Shaping a small binder for Cmr5

The target is the CRISPR type III-B/RAMP module-associated protein Cmr5 from Eikenella, possibly a single domain of it: MNQKEDMYRKTYSLEANTILGMAASVAGAAIHHYRLNPKSEDSRLMAITIPLVRKNIAPIVEDAYYVAKKGDEGQDIFLDAVFRTVMLLDTACKEAAALGLAEETPNPTIQ

Our starting design is a 63-residue minibinder: LIFFFDDDDDDKKMKKLAKIFMKRMEKAIDDYDDDNSEKEKKIMKFFVKHGLEERLRKYRKLR

The site is a helical face of the target. Its middle is largely hydrophobic, with M22, V26, L45, I48, L52 and V53, while charged residues such as E15, E41 and R44 lie toward the edges. The binder covers it with two helices joined by a loop. Every structure here is a prediction, and every verdict on binding is computed from those structures, with nothing measured. Each mutant is made from the best design so far and compared with it.

We begin with R to G at position 24, E to Q at position 40 and V to L at position 48. In the binder's first helix, R24 hydrogen-bonds to the backbone of target N56. In its second, E40 pairs with target R44, lies against L45 and sits near the like-charged E41, while V48 grazes target V26 and T49. This mutant ranks far worse, and has no reliable placement on the target. Glycine removes a hydrogen-bonding side chain and may loosen the helix, but we cannot separate the three effects.

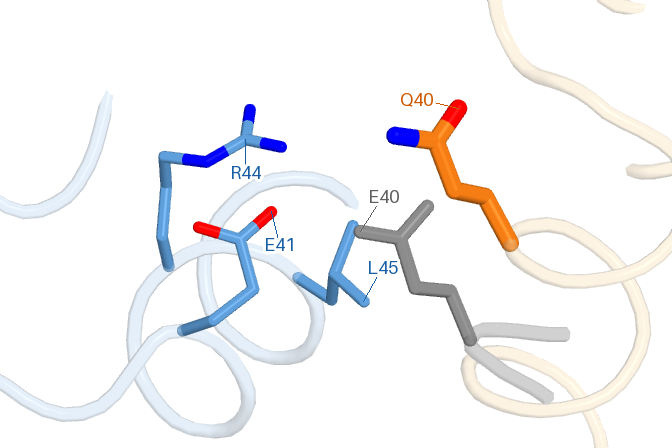
E to Q at position 40 beside target E41, R44 and L45, with the old side chain gray, the new one orange and target residues blue. In every panel, a dashed line is a polar contact in that particular model; the description keeps to bonds found in a majority of the models.

Next come F to R at position 3, F to R at position 21 and F to H at position 47. Binder F3 touches target N17, F21 nestles among target I19, M22, A23 and N56, and F47 covers target V26, A29, A30 and M46. The mutant is predicted to bind far worse, and its position is uncertain. Charged or polar groups probably make poor partners for those largely greasy patches.

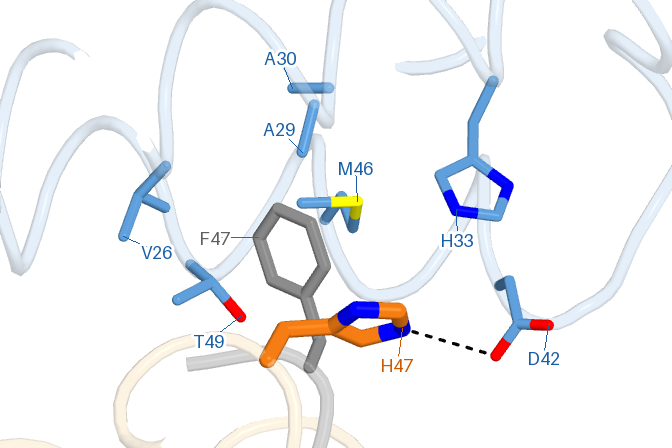
F to H at position 47, with target V26, A29, A30 and M46.

Now take L to M at position 1, E to Q at position 40 and F to M at position 47. Binder L1 rests on target I77, E40 pairs with target R44, and F47 fills the patch around target V26. The result scores far below the starting design, without a trustworthy pose. Methionine is hydrophobic but flexible, and may be a poor substitute for a flat ring, though the other replacements could contribute.

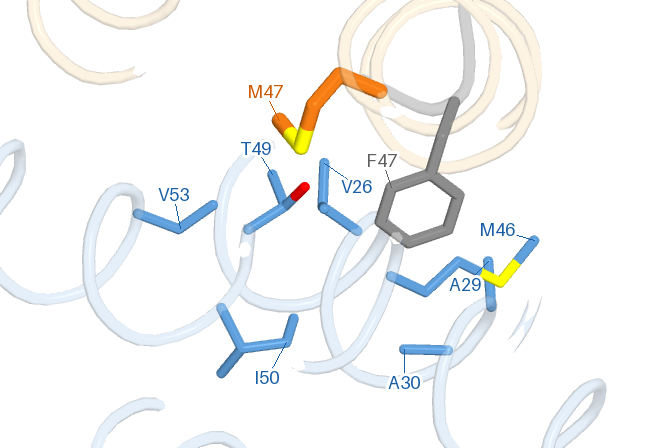
F to M at position 47, laid onto the earlier pose, near target V26, A29, A30 and M46.

Consider I to A at position 29, where the isoleucine in the first helix only brushes target L52. We get a mutant expected to be a far weaker binder, with no settled way of docking. So faint a contact hardly explains this. Perhaps the isoleucine supports the binder's own fold.

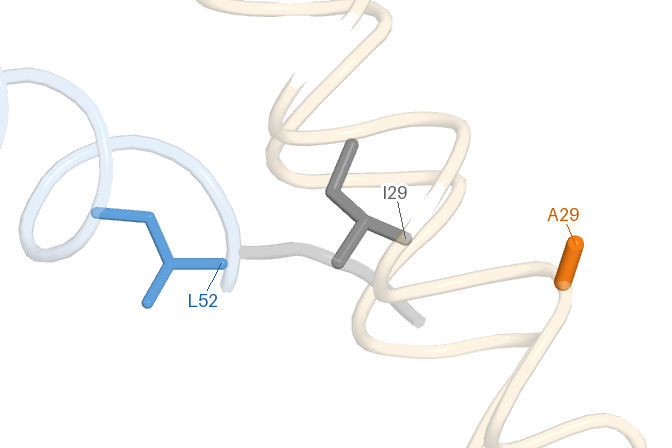
I to A at position 29, laid onto the earlier pose, beside target L52.

The next mutant has L to R at position 17, A to G at position 18 and E to R at position 40. Binder L17 leans on target E15 and T18, A18 meets target M22, and E40 has its salt bridge to target R44. It ranks far worse and cannot be placed with confidence. Lost packing, a more flexible helix and repulsion from target R44 are all plausible causes.

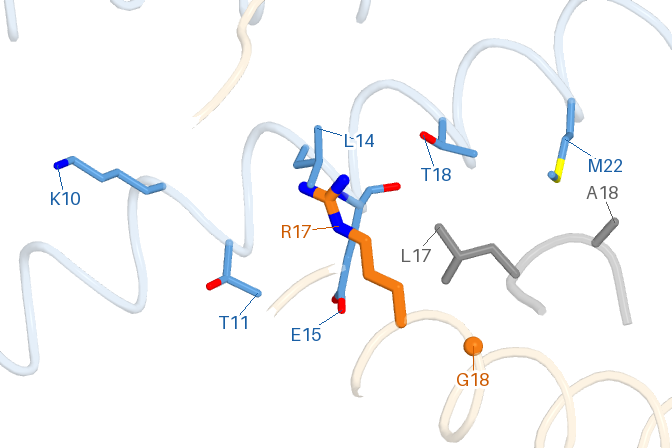
L to R at position 17 and A to G at position 18, laid onto the earlier pose, near target E15, T18 and M22.

Along the first helix we have M to F at position 14, A to W at position 18 and F to H at position 21. The old residues touch, respectively, target T18, target M22 and the patch around target A23. Predicted binding is far worse, and no dependable pose emerges. Tryptophan may crowd a space that fits alanine, and histidine may be too polar for its neighbours.

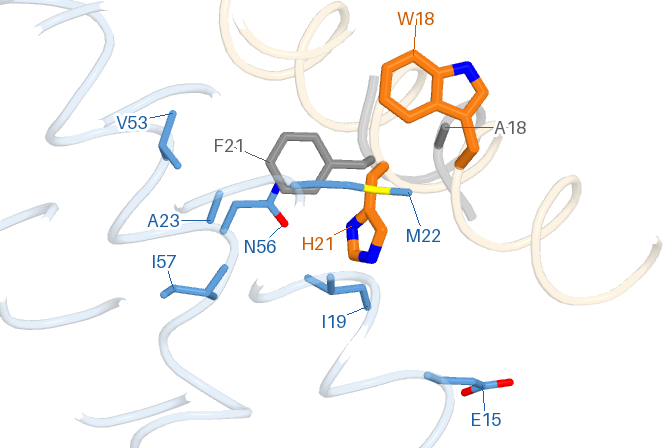
F to H at position 21 and A to W at position 18, laid onto the earlier pose, near target I19, M22, A23 and N56.

What about F to I at position 47 alone? The phenylalanine spans target V26, A29, A30 and M46. This mutant scores far below the best design so far, with its placement unresolved. Since isoleucine is also hydrophobic, the ring's reach and shape probably matter, which fits the histidine and methionine mutants too.

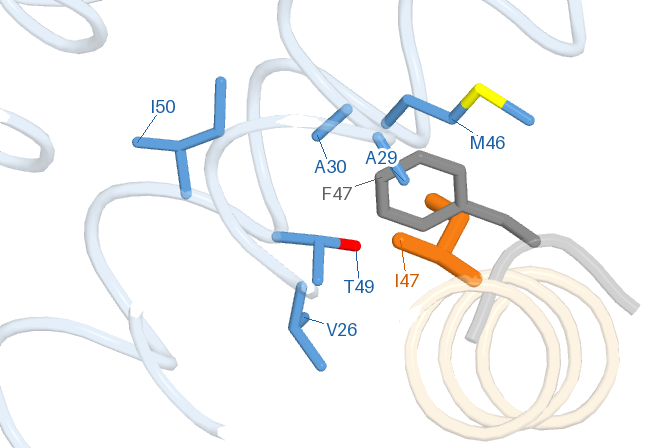
F to I at position 47, facing target V26, A29, A30 and M46.

We turn to L to I at position 1, F to S at position 3 and L to T at position 17. The original residues contact target I77, target N17, and target E15 and T18, in that order. The combination ranks worse, and the pose is doubtful. Serine and threonine offer less packing surface, and threonine is less comfortable in a helix, so either could be responsible.

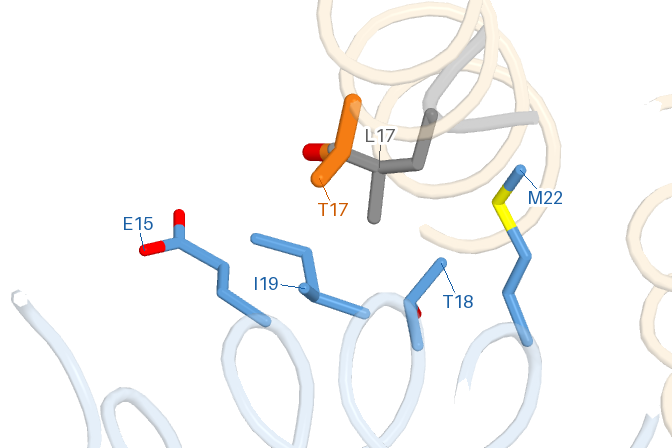
L to T at position 17, with target E15, T18, I19 and M22.

Then there is F to T at position 4, in the binder's opening loop, where the ring has no lasting contact with the target. The mutant is predicted to bind far worse and finds no convincing pose. The contacts offer no explanation, though a role within the binder is possible.

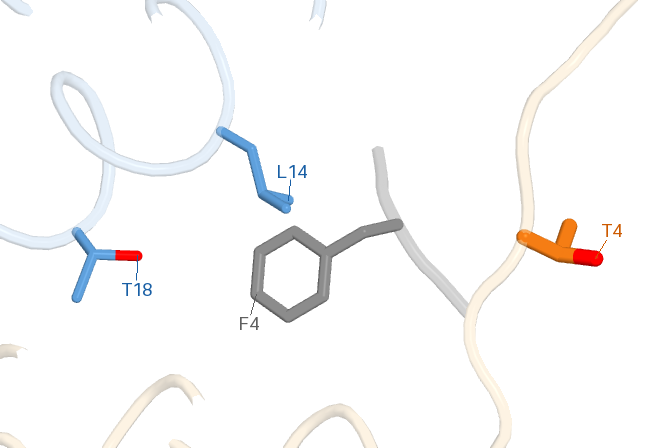
F to T at position 4, laid onto the earlier pose, with target L14 and T18.

In the second helix, take M to I at position 44. The methionine lies across target L45, I48 and T49. A far weaker binder is expected, and its docking is unreliable. Isoleucine branches close to the backbone, so it probably cannot follow this surface as a long, flexible chain does.

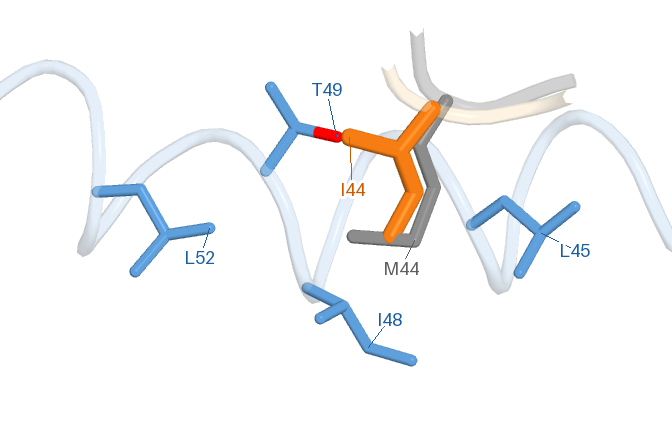
M to I at position 44, near target L45, I48, T49 and L52.

Further along that helix is G to Q at position 51, where the glycine scarcely meets target S25 and V26. This mutant ranks better and becomes the best design so far. The glutamine settles against target V26 and A29. Nearby, binder V48 now packs against target V26 and T49, and binder R55 hydrogen-bonds to target S25. The likely reason is that a side chain fills an empty space, while also favoring a helix more than glycine does.

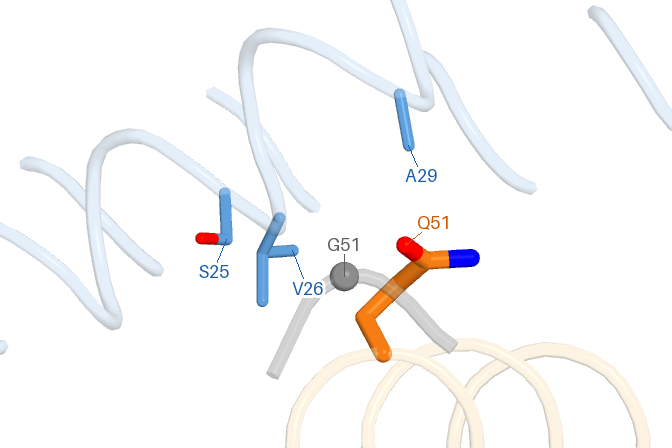
G to Q at position 51, with target S25, V26 and A29.

With Q51 in place, we make L to I at position 1, F to R at position 4 and F to M at position 21. Neither binder L1 nor F4 holds a steady target contact here, while F21 touches target I19, M22, A23, V53 and N56. The mutant scores far below the best design so far and lacks a credible pose. Losing the ring at 21 could explain it, but replacing F4 was already costly by itself.

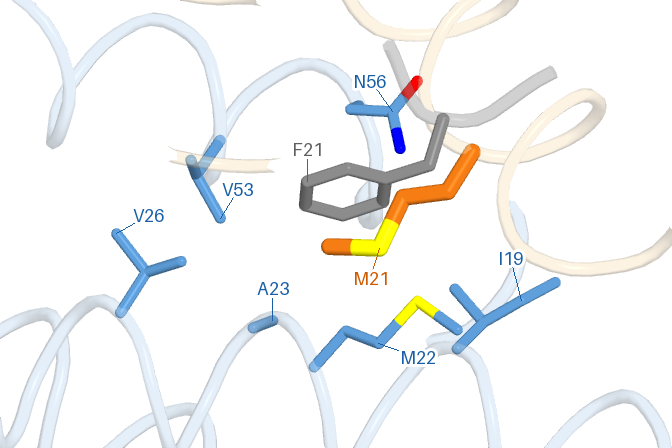
F to M at position 21, among target I19, M22, A23, V53 and N56.

Next are D to E at position 9, I to K at position 43 and R to H at position 55. Binder D9 has no regular partner on the target, I43 rests on target L45, and R55 touches target M22 and hydrogen-bonds to S25 and the G21 backbone. Binding is predicted to be better, so all three carry forward. Binder K43 keeps the contact with target L45 and adds a salt bridge to D42. Binder H55 lies against target G21, M22 and S25 without the hydrogen bonds, and E9 stays clear. Lysine's greasy stem and charged tip seem well suited here, although no mutant isolates its effect.

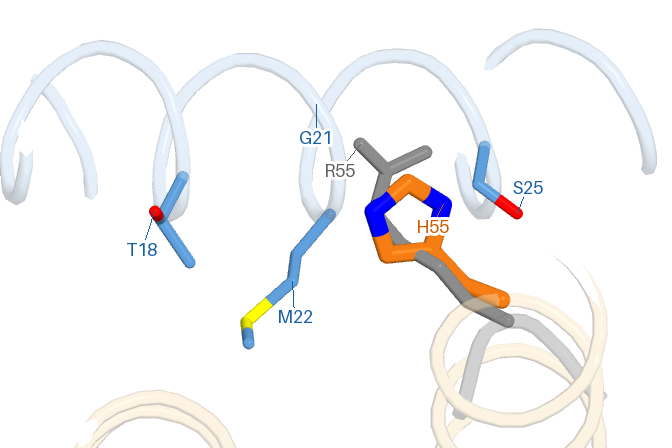
R to H at position 55, with target G21, M22 and S25.

In the connecting loop we try N to T at position 36, where the asparagine hydrogen-bonds to target R44. The mutant ranks about the same and is not kept. Threonine makes no persistent contact, suggesting that this bond contributes little.

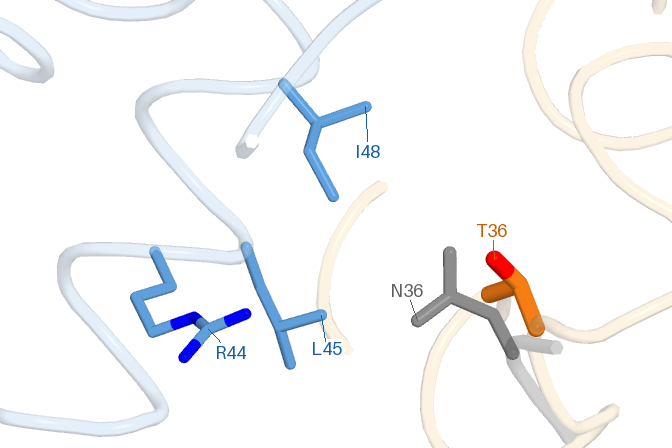
N to T at position 36, near target R44, L45 and I48.

Now come K to R at position 13, D to I at position 34 and E to Q at position 40. Binder K13 just reaches target E15, D34 skims target I48, and E40 still sits by target E41, R44 and L45. This one scores above the best design so far and takes its place. Binder R13 forms a salt bridge with target E15, hydrogen-bonds to the T11 backbone and packs against T11 and L14. Binder Q40 gives up the salt bridge but hydrogen-bonds to target E41, while I34 remains a glancing contact.

The first helix also gains contacts with target L14 and V67, and loses some with I19 and N56. Arginine's reach and the relief of charge repulsion may both help. Notice that Q40 appeared in two much poorer mutants, so their other replacements or their context probably mattered.

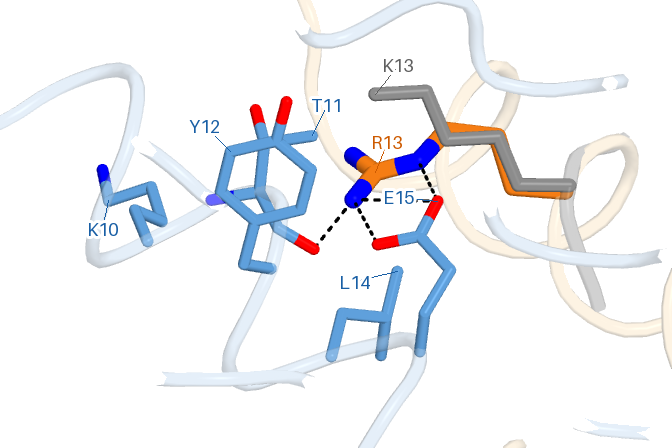
K to R at position 13, with the old binder laid onto the new pose, near target T11, L14 and E15.

From there we make D to Y at position 6, A to K at position 18 and K to N at position 43. Binder D6 has no steady target contact, A18 fits against target M22, and K43 engages target D42 and L45. The mutant is expected to be a far weaker binder. Its N43 loses both partners, K18 hardly touches target M22, and Y6 adds no contact. The first helix regains packing at target I19 and N56 but loses it at A64 and V67, along with the bond to T11. Asparagine is probably too short, and lysine may fit poorly at 18.

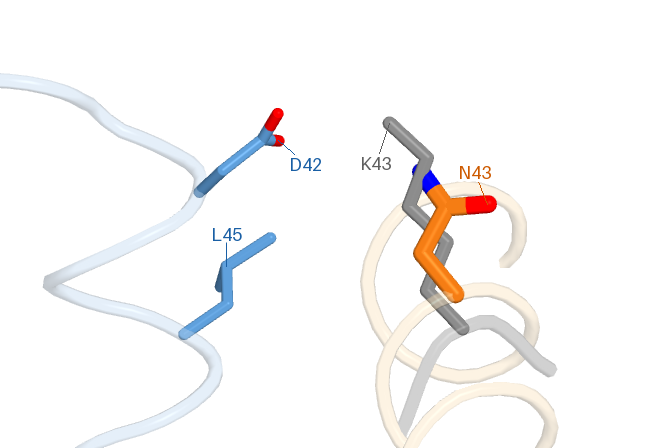
K to N at position 43, beside target D42 and L45.

Consider also M to E at position 25, A to E at position 28 and L to Y at position 56. Binder M25 rests on target L52 and V53, A28 grazes target L52 and N56, and L56 touches target M22. Predicted binding is essentially unchanged, so these are left behind. Binder E25 keeps the packing and hydrogen-bonds to target N56, E28 meets target K55, and Y56 loses contact. Binder F21 picks up target I19 and N56, while R13 loses its bonds to target T11 and E15. Gains and losses may simply cancel.

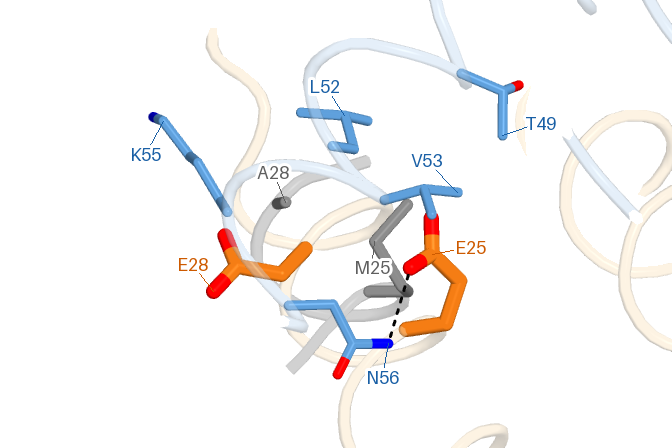
M to E at position 25 and A to E at position 28, near target L52, V53, K55 and N56.

The best design overall carries E9, R13, I34, Q40, K43, Q51 and H55. It ranks far better than the start, and its interface is predicted with confidence: LIFFFDDDEDDKRMKKLAKIFMKRMEKAIDDYDIDNSEKQKKKMKFFVKHQLEEHLRKYRKLR

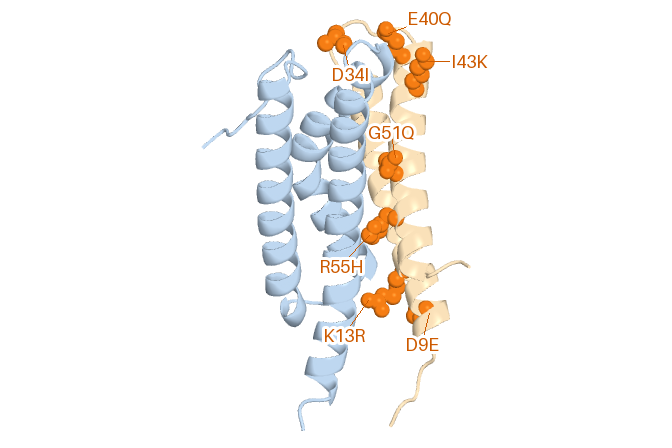
The whole final complex, with the target pale blue, the binder pale orange and side chains that differ from the start as orange spheres.

So what does this target want? The predictions favor a hydrophobic centre with well-matched shapes: a phenylalanine at binder position 47 over target V26, A29, A30 and M46, and a flexible methionine at 44 across target L45, I48 and T49. They favor glutamine at 51, which in the final model packs against target V26 and A29 and hydrogen-bonds to S25. With less certainty, since these were only changed in groups, they favor phenylalanine at 21, leucine at 17 and a small alanine at 18.

At the rim, the predictions lean toward long, positive side chains at binder positions 13 and 43, facing target E15 and D42, and a neutral amide at 40 beside target E41. They argue against branched replacements at 44 and 47, and probably against bulk at 18 or polar groups at 21. They also warn against trimming binder F4 or I29, which appear to matter despite making little or no contact with the target.